Substitutions in a minibinder against bacterial glycerol dehydrogenase

The target is a bacterial glycerol dehydrogenase. The site spans a group of strands, neighboring loops and adjacent helices, and the binder is a helical miniprotein of 78 residues. All structures and binding outcomes here are computed predictions, and none comes from an assay.

Target sequence: MTAHSALRVFGAPSRYLQGPGAIDVLADHAAPYGPVPVLIGDAHVVAMLGERVTSAMAAAGLRPRLLVLDGEITRVAIAGLGDQVRDEEVSLVIGLGGGKSLDAAKGVAQLLGKPVFTVPTIASNDSPTSASIAIYDEHHVMVAVDRMARNPDLVLVDTDLIAEAPVRFLLAGIGDAISKKFEADGCLVGTGVTPFGTRPLLTAIAIADRCYTTIRRHGAAAVAACGRGEASADLEAVVEATVLMSGLGFENGGLSLAHSLTRGLVRTRDAMDAIHGYQIAWALLVQWAAEERGDEEILDLMAFYREIGLPASLPDLGMKDPSGAEIEQMAEWTMVAPHLANLDRPVTPQMLAGAIRRVEALAAKTAA

Starting binder sequence: MSALDMIQALYEKFMERLREKLEEISPSPIPGEERQILVEEGEMFIDSLPREFKDELDEEVLERIHELEEEIFEEIRR

The predicted pose of the binder on its target:
């Protein structure tokens, strides 16, 4: 092993702030960067929060600009947003909303050479903490992943806003986050690397482990609270797990079989249409089966999924009557995945198809 | 223009950009990060094809997408 192959990386936002009403202190955190913050959100988020945020900023002596993201995140769209403020002395860019608005803000900040804050209004994915920017063309086809030199300067999460959002977004975040422990563990015991191209640090493993235990302990109560539009201590814990711990667990801990299954799932009828976090939740059951965990342990996780509304089977993902041939095809398609080395044993199509069939058999026993 | 023709055109543009990026990979104190970014790009590019061409996904289109994914990851590994 060379000296360069021994280096290991941990990347994170400079600051993370979470709590009820957190959006009301956004201006205080923006002010040290200078007087002209640029806010970017879609039309819905701008209508919901635009005046509240810009009024608070004006009261704090700032001169905010509010820009609306319309459509796909293309290089043209990012350039167009930047053009709207080209005559301003922009001090910082703030993304407000879901992942597309956050990535647009990252893209505009990078174009302008300015710091970026992310202010998620839903807890559905890892975008708030990430240095990555997904770029599409006008046909909604991915053309690039840009990488910022550093993660966002601030991630600010108002849990009152998260509690008021549709619960399906929190469930998507939970499904995507719940696998992080086992995928980071897989990366650690296997031969693969993290998104930084290095082996995971112990810090990443510890964070991914806490992500899982937090979700298992608080998840049912958090989902119930969000379904009633109510903040709670359980929701606070799960939002921290799904936004902060999950994002750091991904970027620093690496991926394994659960995410590898998406290479097969995105081409599998009906299952391809399921929300990403739902696909990952199901795929974790398959990873556990492939790791030869006992039935009782897998059934316990399935029971948790069904309690909160996550899928435990291919029919739960919308794929009625999956055939043996379709399961074998999904397993074959998965073999291209770059993360298959991130497990403690070789993955073959036969082993994977067997693990899928085992999950489906266990799920059928509990469906009645 | 057929779904296969459109997919081929999108793939050719993607591969041209991918090869340019591979040629531009410079030394880094964080070894392999730029290559992992290309892996993420390849995955997301392939994921977008079934979504965009959902109404035209037959066995031939699915087989072609699978072949393209294999070619992308082989190119990145070079």

In the starting model, the binder's second helix runs along target residues V141 to R147 and reaches target R263. Its third helix lies against target R267, W333, V336 and P338. Each design is made from the current lead and compared with it, beginning with the starting binder.

The E43S/D47Y/F73L variant is set against the current lead, and its predicted binding is far inferior. In the lead, binder E43 hydrogen-bonds with target R263 and rests against P338, binder D47 forms a salt bridge with R263, and binder F73 covers P338. The variant has no reliable pose. Removing acids beside an arginine is a plausible cause, although the smaller side chain at 73 may contribute.

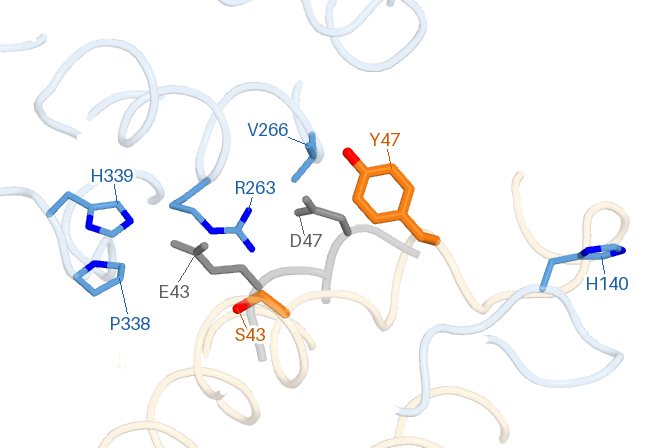
D47Y and E43S overlaid on the earlier pose near target R263, V266 and P338, with old side chains gray, new ones orange and target residues blue. Each close-up shows one of several predicted models, with close polar atoms joined by dashes; only those that persist from model to model count as bonds in the text.

Modelled binding after F14V/E33D/D47F is much worse than that of the current lead. Binder F14, in the first helix, only grazes target M142, whereas binder E33, in the second, pairs with target R147 and lies against F196. The new contacts are uncertain. Aspartate keeps the charge at 33 but may fall short of R147, and phenylalanine at 47 cannot form the salt bridge to target R263.

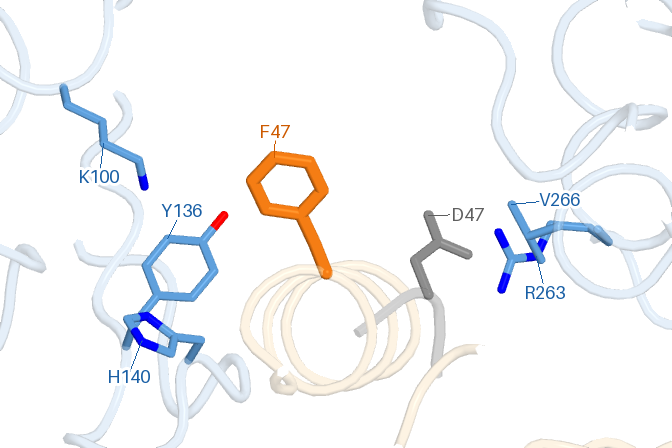
D47F overlaid on the earlier pose near target Y136, R263 and V266.

For R17F/E40S/L62Y, binding is expected to fall sharply. In the lead, binder R17 and E40 lie on target strand residues V143 and V145, respectively, while binder L62 sits against target R267 and W333. The variant cannot be placed with confidence. Serine may be too short to cover V145, or tyrosine too bulky at 62, but the contacts do not settle the cause.

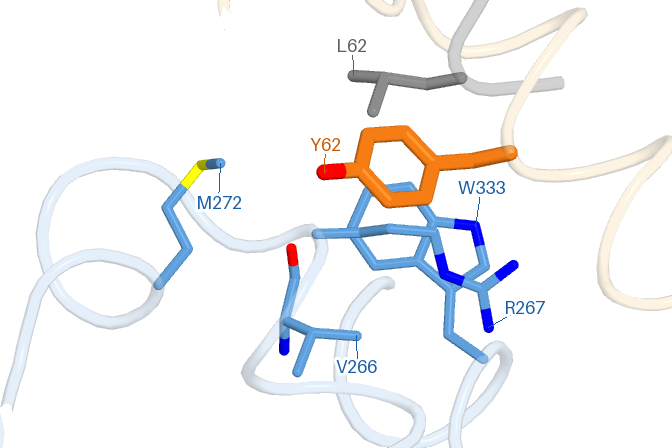
L62Y overlaid on the earlier pose near target R267, M272 and W333.

Relative to the current lead, E41M/E69M is predicted to give a far poorer binder. Binder E41 hydrogen-bonds to the backbone of target V145, and binder E69, in the third helix, forms salt bridges with target R263 and R267. Methionine has a similar length but no carboxylate, so the loss of these polar anchors may explain why no dependable pose emerges.

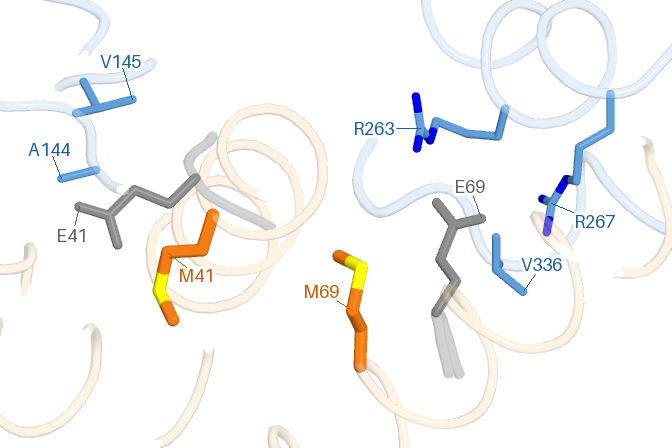
E41M and E69M overlaid on the earlier pose near target V145, R263 and R267.

E40L/E69W is computed to be strongly affinity-reducing, and its placement is unresolved. Leucine could in principle preserve the nonpolar contact of binder E40 with target V145. Suspicion therefore falls more on position 69, where a large neutral ring replaces the acid that engages target R263 and R267, although neither substitution is tested alone.

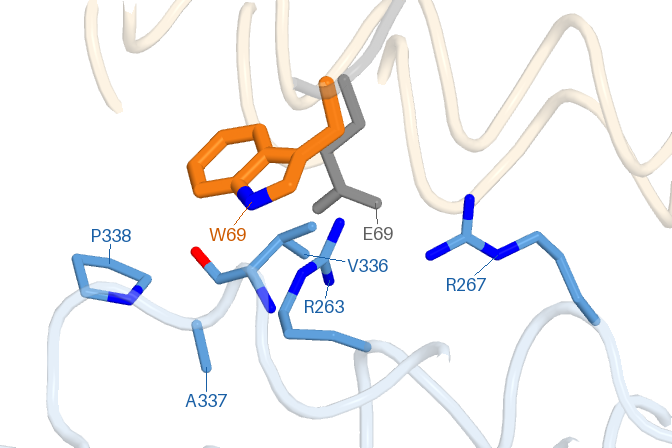
E69W overlaid on the earlier pose near target R263, R267 and V336.

With E40Y/E41I/K54A, predicted affinity is greatly decreased relative to the current lead. Binder E40 and E41 both lie against target V145, and binder K54, in a loop, pairs with target D273. Although the new geometry is uncertain, an isoleucine side chain cannot hydrogen-bond to the V145 backbone and alanine cannot form a salt bridge. The added nonpolar surface apparently does not compensate.

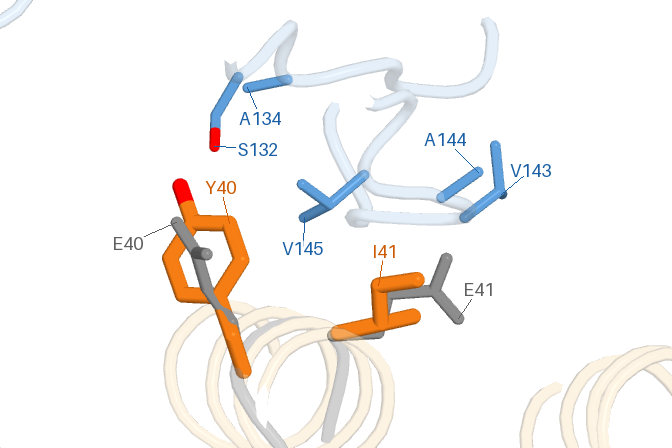
E40Y and E41I overlaid on the earlier pose near target V143, A144 and V145.

When E33V/E43F/I65Q is compared with the current lead, its modelled binding is far inferior, with no well-defined pose. Binder I65 makes only marginal contact with target R267. The other substitutions seem likelier causes, because they put hydrophobic groups where binder E33 meets target R147 and binder E43 meets target R263.

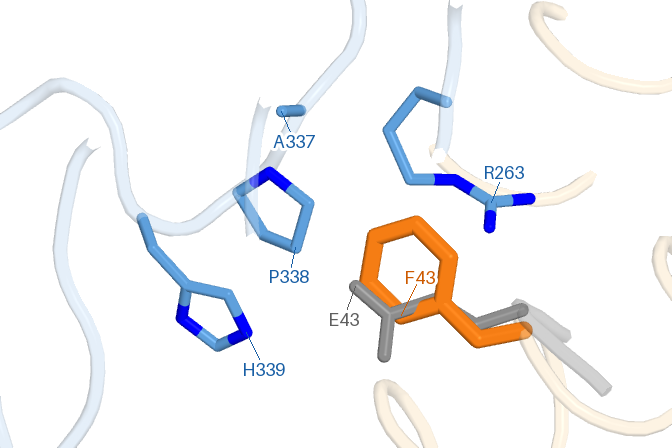
E43F overlaid on the earlier pose near target R263 and P338.

Predicted binding after M44I/H66M is much worse than that of the current lead. Binder M44 reaches from the second helix to target A134 and M142, and binder H66 rests on target W333. No trustworthy contacts are available for the variant. Branched isoleucine may lack the reach of methionine, and methionine at 66 offers no ring to the tryptophan; either could account for the loss.

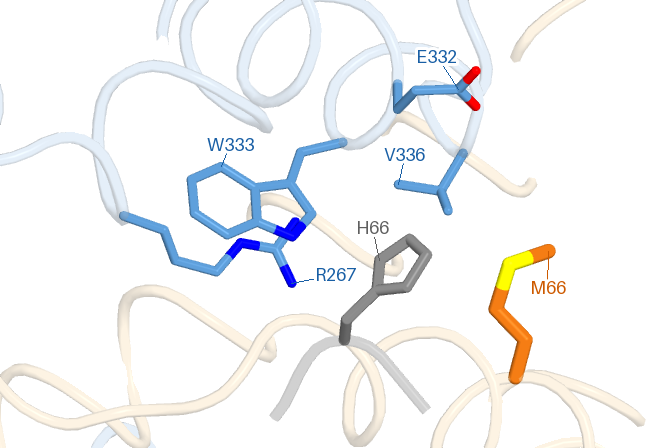
H66M overlaid on the earlier pose near target R267, W333 and V336.

For P50L/H66F, binding is expected to rise. Binder P50, late in the second helix, only brushes target V266, R267 and M272, whereas L50 packs against V266 and R267. Binder F66 keeps the histidine's contact with target W333 and extends to R267 and V336. Nearby, binder E52 gains target H140 and leaves V141. Fuller nonpolar coverage of the target helices probably underlies the gain, and leucine may also suit the binder helix better than proline, but the credit cannot be divided. This design becomes the current lead.

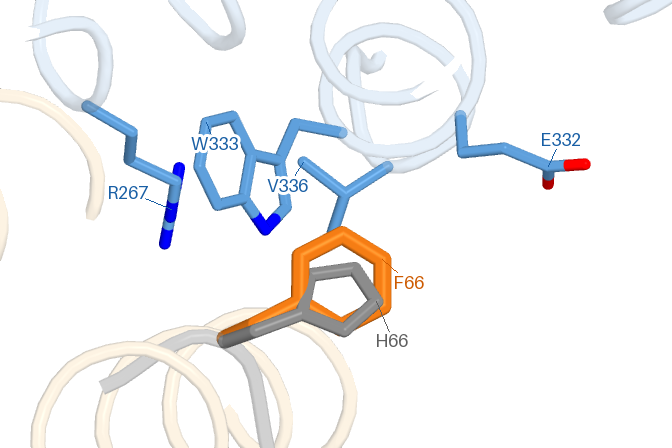
H66F with target R267, E332, W333 and V336.

Relative to the new lead, S48V/F66R yields a far poorer binder in the prediction, and one that cannot be positioned reliably. Binder S48 sits against target V141 and hydrogen-bonds to the backbone of M142, a bond that the valine side chain cannot make. Arginine at 66 would exchange the aromatic contact with target W333 and V336 for a positive charge beside R267. Both changes may be costly.

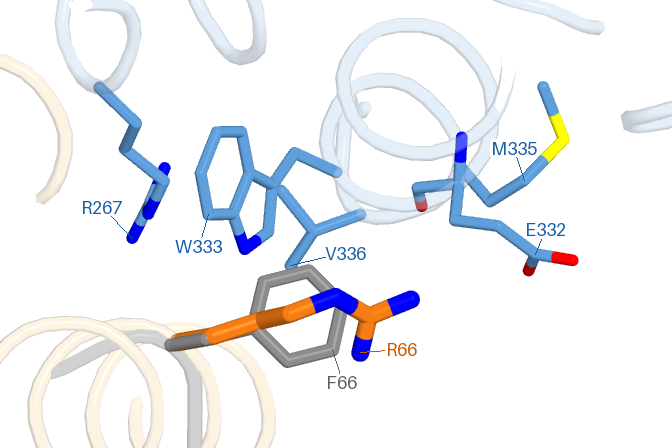
F66R overlaid on the earlier pose near target R267, W333 and V336.

G32E/L50Q/E69K is predicted to be strongly affinity-reducing. Binder G32 lies in a loop at the fringe of target F196 and G197, where a side chain may be hard to accommodate. Glutamine at 50 would bring a polar group to target V266, and lysine at 69 reverses the charge facing target R263 and R267. Repulsion is a reasonable inference, though there is no credible pose to confirm it.

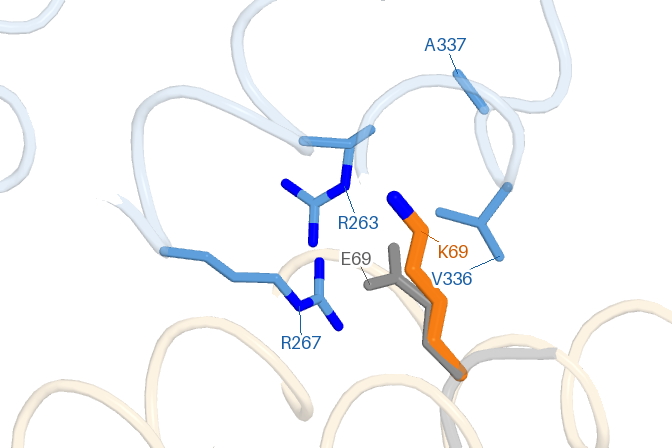
E69K overlaid on the earlier pose near target R263, R267 and V336.

With E43R/D47Q, computed affinity is greatly decreased relative to the current lead. In the lead, binder E43 lies against target R263 and P338, and binder D47 forms a salt bridge with R263. The variant's placement is uncertain, but it removes both acids and adds a positive charge, which suggests that this arginine needs acidic partners.

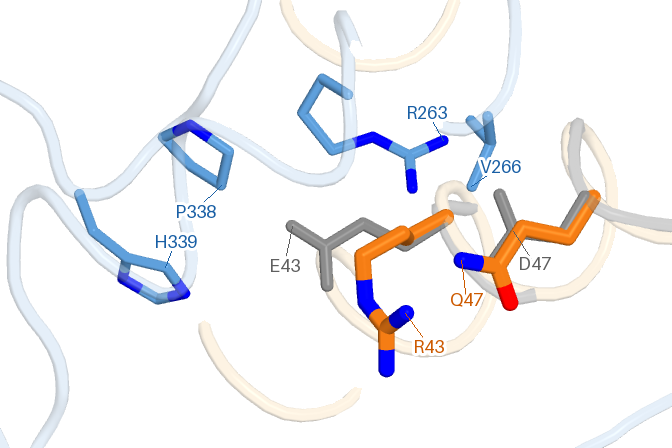
E43R and D47Q overlaid on the earlier pose near target R263, V266 and P338.

The L10F/E52K/F73Y variant is set against the current lead, and its predicted binding is superior. Binder L10, in the first helix, scarcely reaches target D137 and V141, while the larger F10 rests on H139 and V141. Binder K52 gives up the glutamate's contact with target H140 and only skims that loop. Binder Y73 lies on target V336 and P338, as F73 does in the lead. Elsewhere, binder L49 gains target V141 and binder E43 loses target P338. Better coverage around V141 is a plausible explanation, although no substitution is isolated and the contacts show no clear benefit at 52 or 73. This design becomes the current lead.

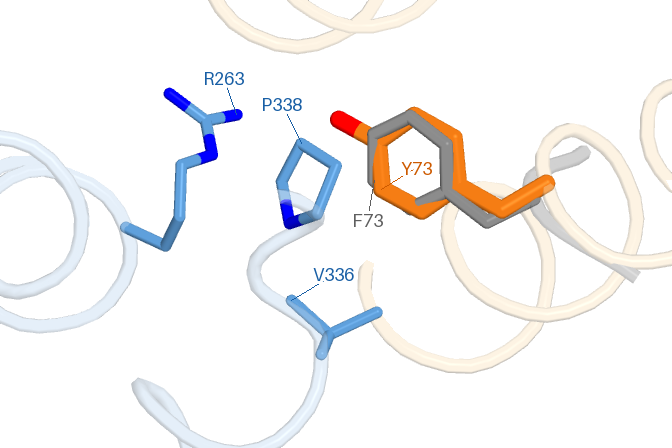
F73Y with target R263, V336 and P338.

The best design overall carries L10F/P50L/E52K/H66F/F73Y. Its predicted binding is far better than that of the starting binder, and its interface is modelled with confidence.

Final binder sequence: MSALDMIQAFYEKFMERLREKLEEISPSPIPGEERQILVEEGEMFIDSLLRKFKDELDEEVLERIFELEEEIYEEIRR

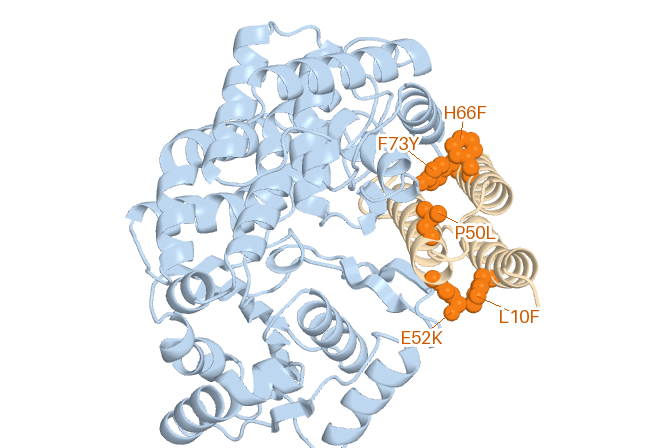
The whole final complex, with the target pale blue, the binder pale orange and side chains that differ from the start as orange spheres.

The predictions favor a binder that meets this target's arginines with acids: binder E43, D47 and E69 around target R263, E69 also at R267, and E33 at R147. They also favor keeping binder E41 and S48, which hydrogen-bond to the target backbone at V145 and M142, along with binder M44 against target M142 and binder K54 opposite target D273.

Around these anchors, the preferred side chains are hydrophobic or aromatic. Binder L50, L62 and F66 cover the helical patch formed by target V266, R267, W333 and V336, an aromatic ring at binder position 73 covers target P338, and binder F10, F45 and L49 gather around target V141. The predictions argue against neutralizing or reversing the anchoring acids, removing side chains that bond to the target backbone, and placing positive charge near target R263 or R267. Because every design combines substitutions, these preferences are better supported as a pattern than at any single position.